The target is a bacterial protein containing an F420-non-reducing hydrogenase iron-sulfur subunit D domain. Its binding site spans helical surfaces and neighboring loops, mixing hydrophobic and charged side chains.

Target sequence: MIKKYKPKITLFHCINAFDDCATLPVSPGGAFELKPVKMACSSMVKDVFLLRAFEAGADAVAIFVCPEGQCRYVEGNIRAKKRVNFVRNLLDEIGLGGRRLSLHNVEFGDIETAGRILQQVLSDINDMGPSPAK

Starting design, a 65-residue minibinder: MNEIIKLAFNLAKKAIKNISKKRFLGFAKFLLKEIKKGIAEDPEYREEYAEMAEELQKLIDEAKQ

Predicted starting complex, target first:
Amino acid sequence: MIKKYKPKITLFHCINAFDDCATLPVSPGGAFELKPVKMACSSMVKDVFLLRAFEAGADAVAIFVCPEGQCRYVEGNIRAKKRVNFVRNLLDEIGLGGRRLSLHNVEFGDIETAGRILQQVLSDINDMGPSPAK
Amino acid sequence: MNEIIKLAFNLAKKAIKNISKKRFLGFAKFLLKEIKKGIAEDPEYREEYAEMAEELQKLIDEAKQ
């Protein structure tokens, strides 16, 4: 199904979640392009970075942050969620679909959960198709 | 112009084929509403959003006939 086009995913992740996105256990049905962006913490999630990713042609953007309540900065995850919500509402308003942007709390080192989430993102892109903003 | 505003408008123009003046103005008003909501929900982010809100209001005022 997805073999006709190569989905483009930008993946923001805390460096503590995993060292290298290549270790994530995914079984894609076809080729996809993954651009990792490492962060020291969720407070580095900015609206401008998310918007740049979509303007550059990303079909989806996924963000992996620390579990709730375990954030080194008291409000880091809260701020990240607010910025993500702002961009999701924008994506819905212009017809791209807010589903293209997702934020996930992942236990540090839990590459199995991170891999399953990335697999779901790939499945969702198959349903939505390529970004019309390319 | 604020980079976030530029990116948002660029993305809207790419996503909405043949965007009309009315639709473009509607998007600008939507964006202003979302920014003001962000300021109201968390005053500690006011610094990030206040300049954007001012720039958007100016653009909306300039688009009036």

All structures and binding changes here are computed, not measured. Each variant makes two substitutions in the running best, initially the starting design, so their separate effects can only be inferred.

## Binder positions 11 and 15

In the binder's first helix, Leu11 rests on target Phe54 and Glu55, and Ala15 on target Ile94. Which way does binding move with arginine in place of Leu11 and valine in place of Ala15?

Prediction: Sharply downward. No reliable binding pose emerges. Arginine probably brings charge into a spot suited to hydrocarbon, and valine may crowd its neighbors.

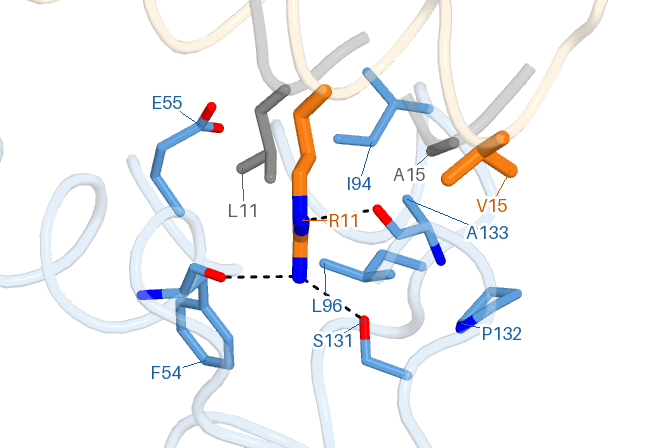
Arginine at 11 and valine at 15 near target Phe54, Glu55 and Ile94, with old side chains gray, new ones orange and target residues blue. Here and below, any dashes link polar atoms that lie close in one sampled model; a bond that most other predictions lack is treated as absent in the text.

## Binder positions 23 and 30

In the second helix, Arg23 forms a salt bridge with target Glu93, while Phe30 touches target Asn89, Leu90 and Glu93. Is a variant with glutamine in place of Arg23 and tyrosine in place of Phe30 stronger or weaker?

Prediction: Weaker. Gln23 hydrogen-bonds to the target backbone at Asp92 and Glu93, but Tyr30 finds no lasting contact. Losing both charge pairing and ring packing may be the cost.

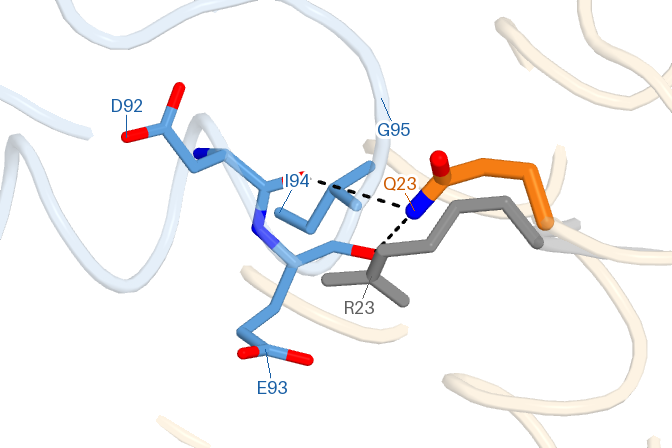
Glutamine at 23 near target Asp92, Glu93, Ile94 and Gly95.

## Binder positions 3 and 31

Glu3 touches target Val48, and Leu31 sits against target Phe86 and Leu90. Do serine in place of Glu3 and phenylalanine in place of Leu31 affect binding at all?

Prediction: Yes, they weaken it greatly. The pose shifts, Ser3 only grazes Val48, and Phe31 meets target Ile94 instead. The larger ring may not fit leucine's space.

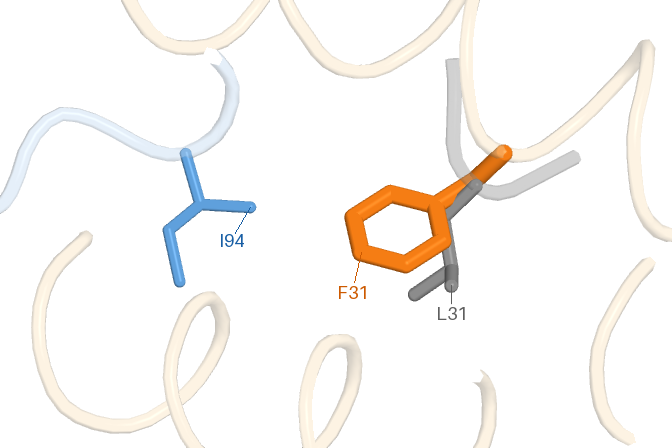
Phenylalanine at 31 beside target Ile94, with the old binder overlaid on the new pose.

## Binder positions 3 and 50

Glu3 lies against target Val48, while Ala50, in the third helix, has no stable target contact. Do tryptophan in place of Glu3 and methionine in place of Ala50 improve the fit?

Prediction: Yes, binding improves, and this becomes the running best. Trp3 merely brushes Val48, and Met50 makes no lasting contact, so neither explains the gain. Elsewhere, binder Ile4 gains target Phe86, and binder Ala15 trades target Ile94 for Pro132 and Ala133.

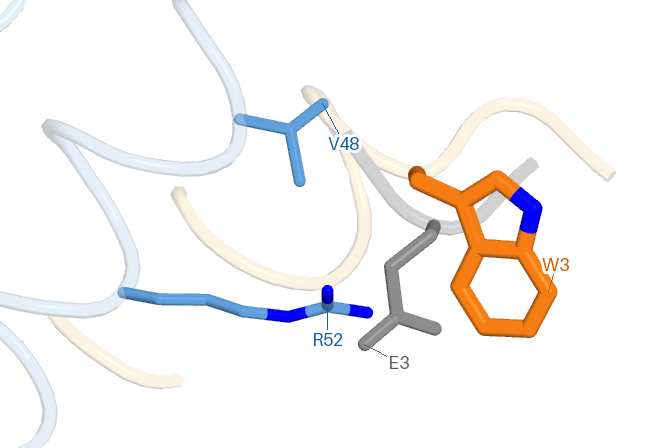
Tryptophan at 3 near target Val48 and Arg52.

## Binder positions 4 and 23

Ile4 nestles among target Asp47, Val48, Leu51 and Phe86. Arg23 now hydrogen-bonds to the backbone of target Asp92 and touches Ile94 and Gly95. What do methionine in place of Ile4 and isoleucine in place of Arg23 do to binding?

Prediction: They impair it. Met4 keeps the same partners, while Ile23 retains only Ile94. Methionine's flexibility or the lost contacts could be responsible.

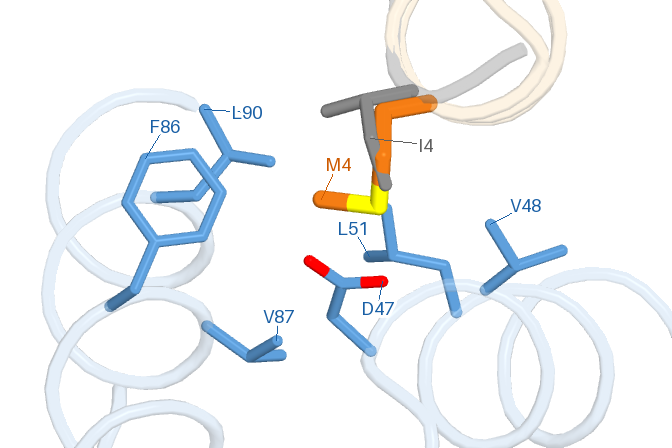
Methionine at 4 among target Asp47, Val48, Leu51 and Phe86.

## Binder positions 11 and 18

Leu11 contacts target Phe54, Glu55 and Ile94, and the loop residue Asn18 hydrogen-bonds to the backbone of target Pro132. Where does binding go with alanine in place of Leu11 and lysine in place of Asn18?

Prediction: Far downward, with no dependable pose. Alanine likely leaves a hydrophobic gap, and lysine may be too long to reproduce asparagine's bond.

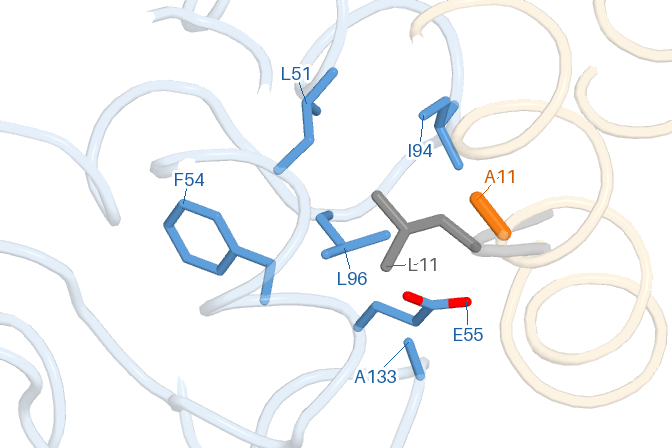
Alanine at 11, overlaid on the earlier pose, near target Phe54, Glu55 and Ile94.

## Binder positions 14 and 15

Lys14 hydrogen-bonds to the backbone of target Glu55 and touches Ala133, while Ala15 meets target Pro132 and Ala133. Is binding stronger or weaker with glycine in place of both Lys14 and Ala15?

Prediction: Much weaker, and the pose becomes uncertain. Adjacent glycines remove side-chain packing and probably loosen the end of the helix.

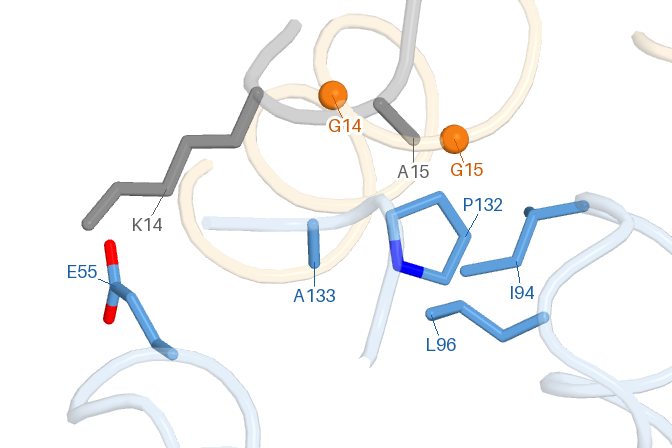
Glycines at 14 and 15 near target Glu55, Pro132 and Ala133.

## Binder positions 11 and 14

Leu11 leans on target Phe54, Glu55 and Ile94, with Lys14 bonded to that glutamate's backbone. Do isoleucine in place of Leu11 and glutamate in place of Lys14 change binding?

Prediction: Yes, they weaken it. Ile11 adds target Leu51 and Leu96 to its partners, but Glu14 loses the hydrogen bond. Negative charge near Glu55 may outweigh the extra packing.

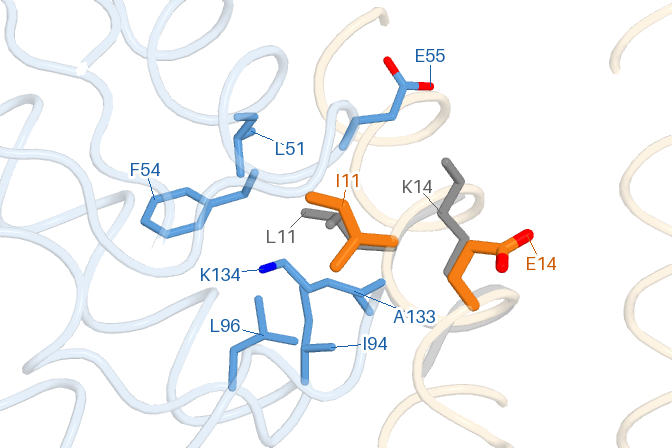
Isoleucine at 11 and glutamate at 14 near target Leu51, Phe54, Glu55 and Leu96.

## Binder positions 7 and 27

Leu7 lies among target Val48, Leu51, Arg52 and Glu55, and Phe27 covers target Leu90, Glu93 and Ile94. Do phenylalanine in place of Leu7 and tyrosine in place of Phe27 improve complementarity?

Prediction: No, binding worsens greatly, without a trustworthy pose. The ring at 7 may be too bulky, and tyrosine's hydroxyl may lack a partner.

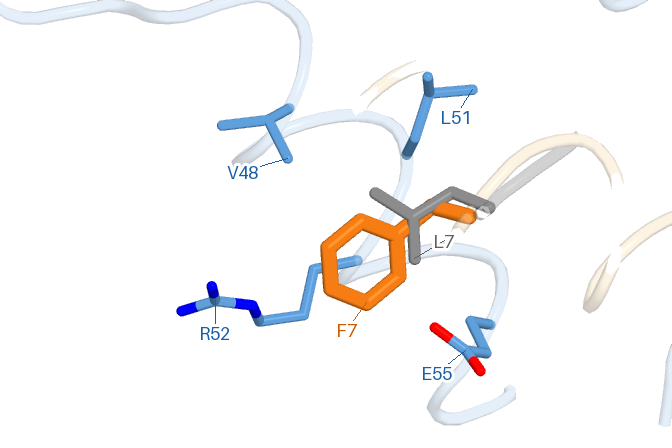
Phenylalanine at 7 among target Val48, Leu51, Arg52 and Glu55.

## Binder positions 15 and 19

Ala15 touches target Pro132 and Ala133, and the loop residue Ile19 touches target Gly95 and Pro132. What happens with glutamate in place of Ala15 and aspartate in place of Ile19?

Prediction: Binding is severely impaired, and no convincing pose remains. These uncharged target loop residues probably offer little compensation for pulling carboxylates out of water.

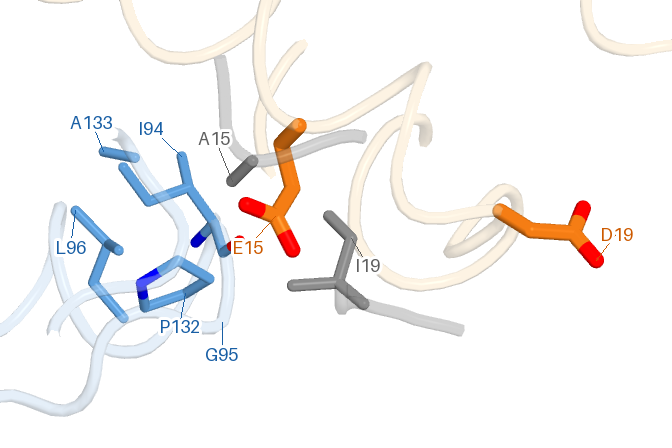
Glutamate at 15 and aspartate at 19 near target Gly95, Pro132 and Ala133.

## Binder positions 19 and 27

Ile19 spans target Gly95 and Pro132, while Phe27 rests on target Leu90, Glu93 and Ile94. Which way does binding move with leucine in place of Ile19 and proline in place of Phe27?

Prediction: Steeply downward. Leu19 loses Gly95, and Pro27 loses Leu90. Proline lacks the ring's reach and, with no backbone hydrogen to donate, may distort the second helix.

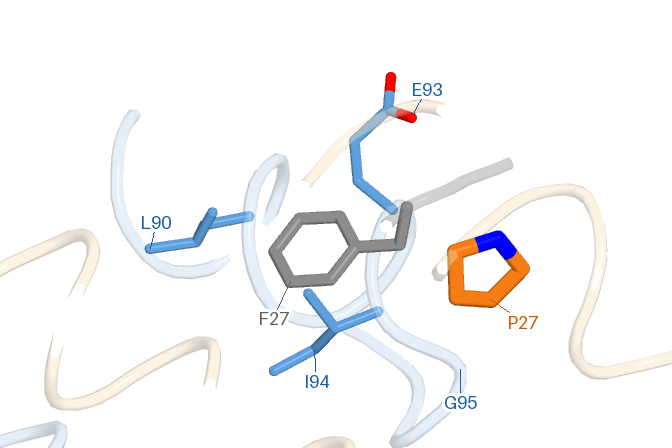
Proline at 27 near target Leu90, Glu93 and Ile94.

## Binder positions 1 and 27

Met1 has no persistent target contact, whereas Phe27 lies over target Leu90, Glu93 and Ile94. Is a variant with serine in place of Met1 and glutamine in place of Phe27 stronger or weaker?

Prediction: Far weaker, with the pose left unresolved. Glutamine is the likelier cause, since a polar amide is poor cover for leucine and isoleucine.

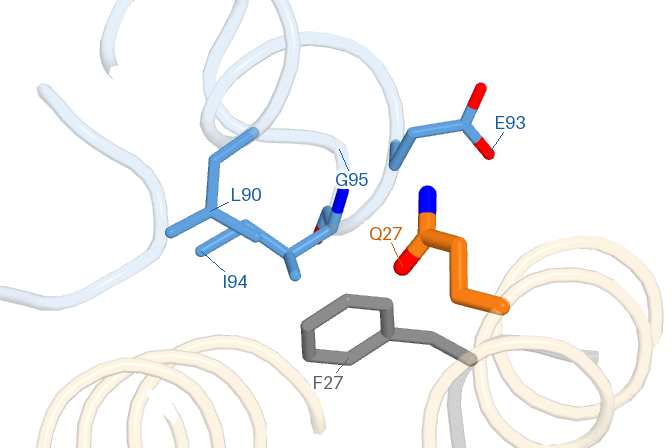
Glutamine at 27 near target Leu90, Glu93 and Ile94.

## Binder positions 23 and 30

Arg23 contacts target Asp92, Ile94 and Gly95, while Phe30 no longer touches the target consistently. Do threonine in place of Arg23 and lysine in place of Phe30 affect binding?

Prediction: Yes, they strengthen it, giving a new running best. Thr23 only skims the target, but Lys30 forms a salt bridge with target Glu93. Turning an idle ring into a charge partner plausibly helps, though threonine may contribute too.

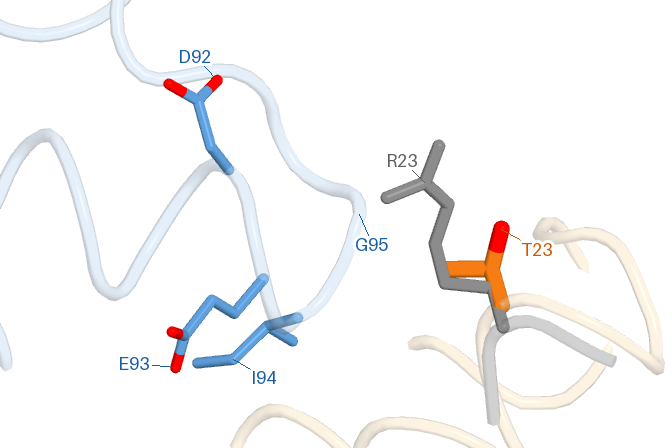
Threonine at 23 near target Asp92, Glu93, Ile94 and Gly95.

## Binder positions 4 and 11

Ile4 meets target Asp47, Val48, Leu51 and Phe86, and Leu11 meets target Phe54, Glu55 and Ile94. Do arginine in place of Ile4 and aspartate in place of Leu11 improve the fit?

Prediction: No, binding worsens drastically, and no credible pose appears. Both put charge against largely hydrophobic surfaces, and aspartate may also repel Glu55.

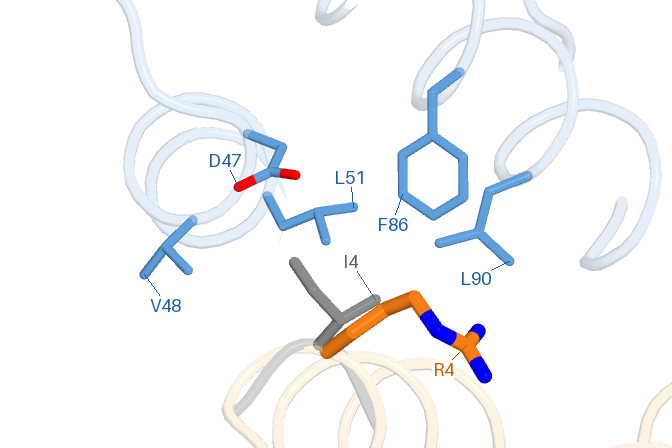
Arginine at 4, overlaid on the earlier pose, near target Asp47, Val48, Leu51 and Phe86.

## Binder positions 7 and 18

Leu7 contacts target Val48, Leu51, Arg52 and Glu55, while Asn18 bonds to the backbone of target Pro132. What do asparagine in place of Leu7 and isoleucine in place of Asn18 do?

Prediction: They impair binding badly. Asn7 keeps only Leu51, and Ile18 touches Pro132 without the hydrogen bond. Each position seems to receive the chemistry that suits the other.

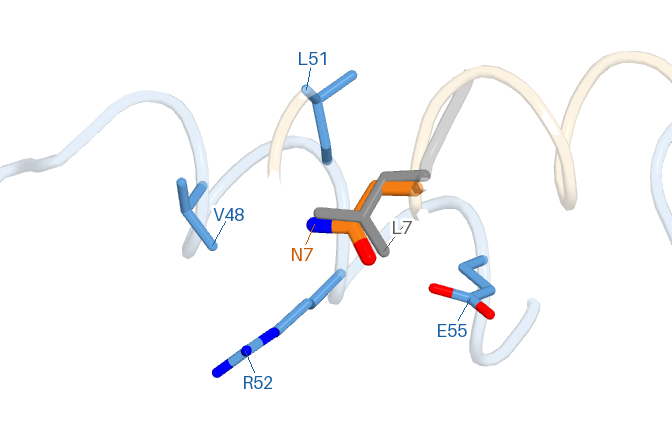
Asparagine at 7 near target Val48, Leu51, Arg52 and Glu55.

## Binder positions 11 and 18

Leu11 sits against target Phe54, Glu55 and Ile94, and Asn18 hydrogen-bonds to target Pro132. Where does binding go with tyrosine in place of Leu11 and leucine in place of Asn18?

Prediction: Far downward, with no well-defined pose. Tyrosine may overfill the space, and leucine's side chain cannot hydrogen-bond.

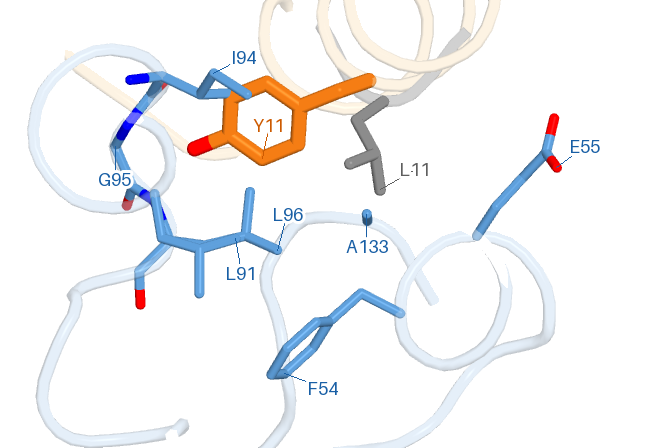
Tyrosine at 11, overlaid on the earlier pose, near target Phe54, Glu55 and Ile94.

## Binder positions 4 and 40

Ile4 touches target Asp47, Val48, Leu51 and Phe86, while Ala40, in the second helix, has no regular target contact. Is binding stronger or weaker with phenylalanine in place of Ile4 and leucine in place of Ala40?

Prediction: Weaker. Phe4 additionally reaches target Leu90, and Leu40 remains unengaged, but binder Asn10 loses its hydrogen bond to target Glu55. The ring may nudge the first helix out of position.

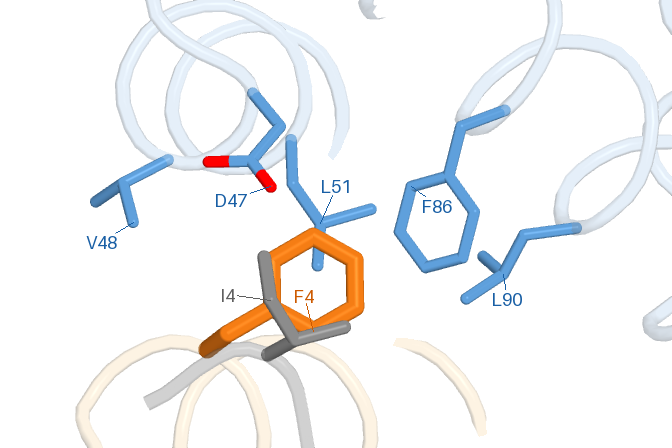
Phenylalanine at 4 among target Asp47, Val48, Leu51, Phe86 and Leu90.

## What this target wants

The overall best carries Trp3, Thr23, Lys30 and Met50. It has a confidently modelled interface and is predicted to bind far better than the starting design.

Final sequence: MNWIIKLAFNLAKKAIKNISKKTFLGFAKKLLKEIKKGIAEDPEYREEYMEMAEELQKLIDEAKQ

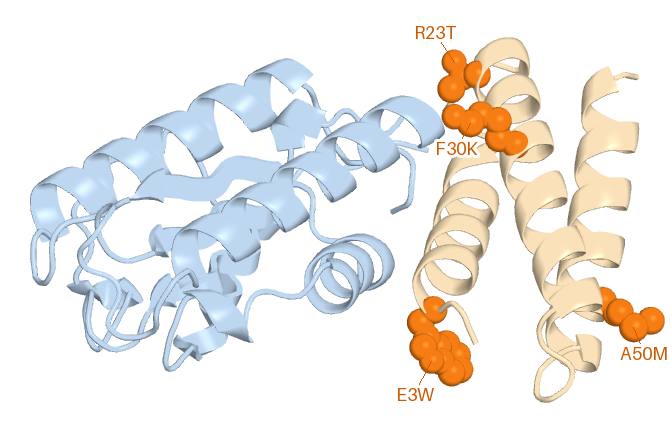
The final complex, with the target pale blue, the binder pale orange and side chains that differ from the start as orange spheres.

The predictions favor medium-sized aliphatic side chains along the binder's first helix: Ile4, Leu7 and Leu11, facing target Val48, Leu51, Phe54, Phe86 and Ile94. Binder Phe27 adds a nonpolar ring over target Leu90 and Ile94, while small Ala15 and hydrophobic Ile19 fit against the target's loops.

Around that core, they favor polar partners: binder Asn10 for target Glu55, Asn18 for the Pro132 backbone, and Lys30 for Glu93. Lysine also fares better than glutamate or glycine at 14, beside target Ala133.

With the caveat that substitutions always come in pairs, the predictions argue against charged or polar groups in the hydrophobic core, aromatic rings at 4, 7 and 11, and glycine or proline in the contacting helices. Extra contacts alone do not guarantee better predicted binding.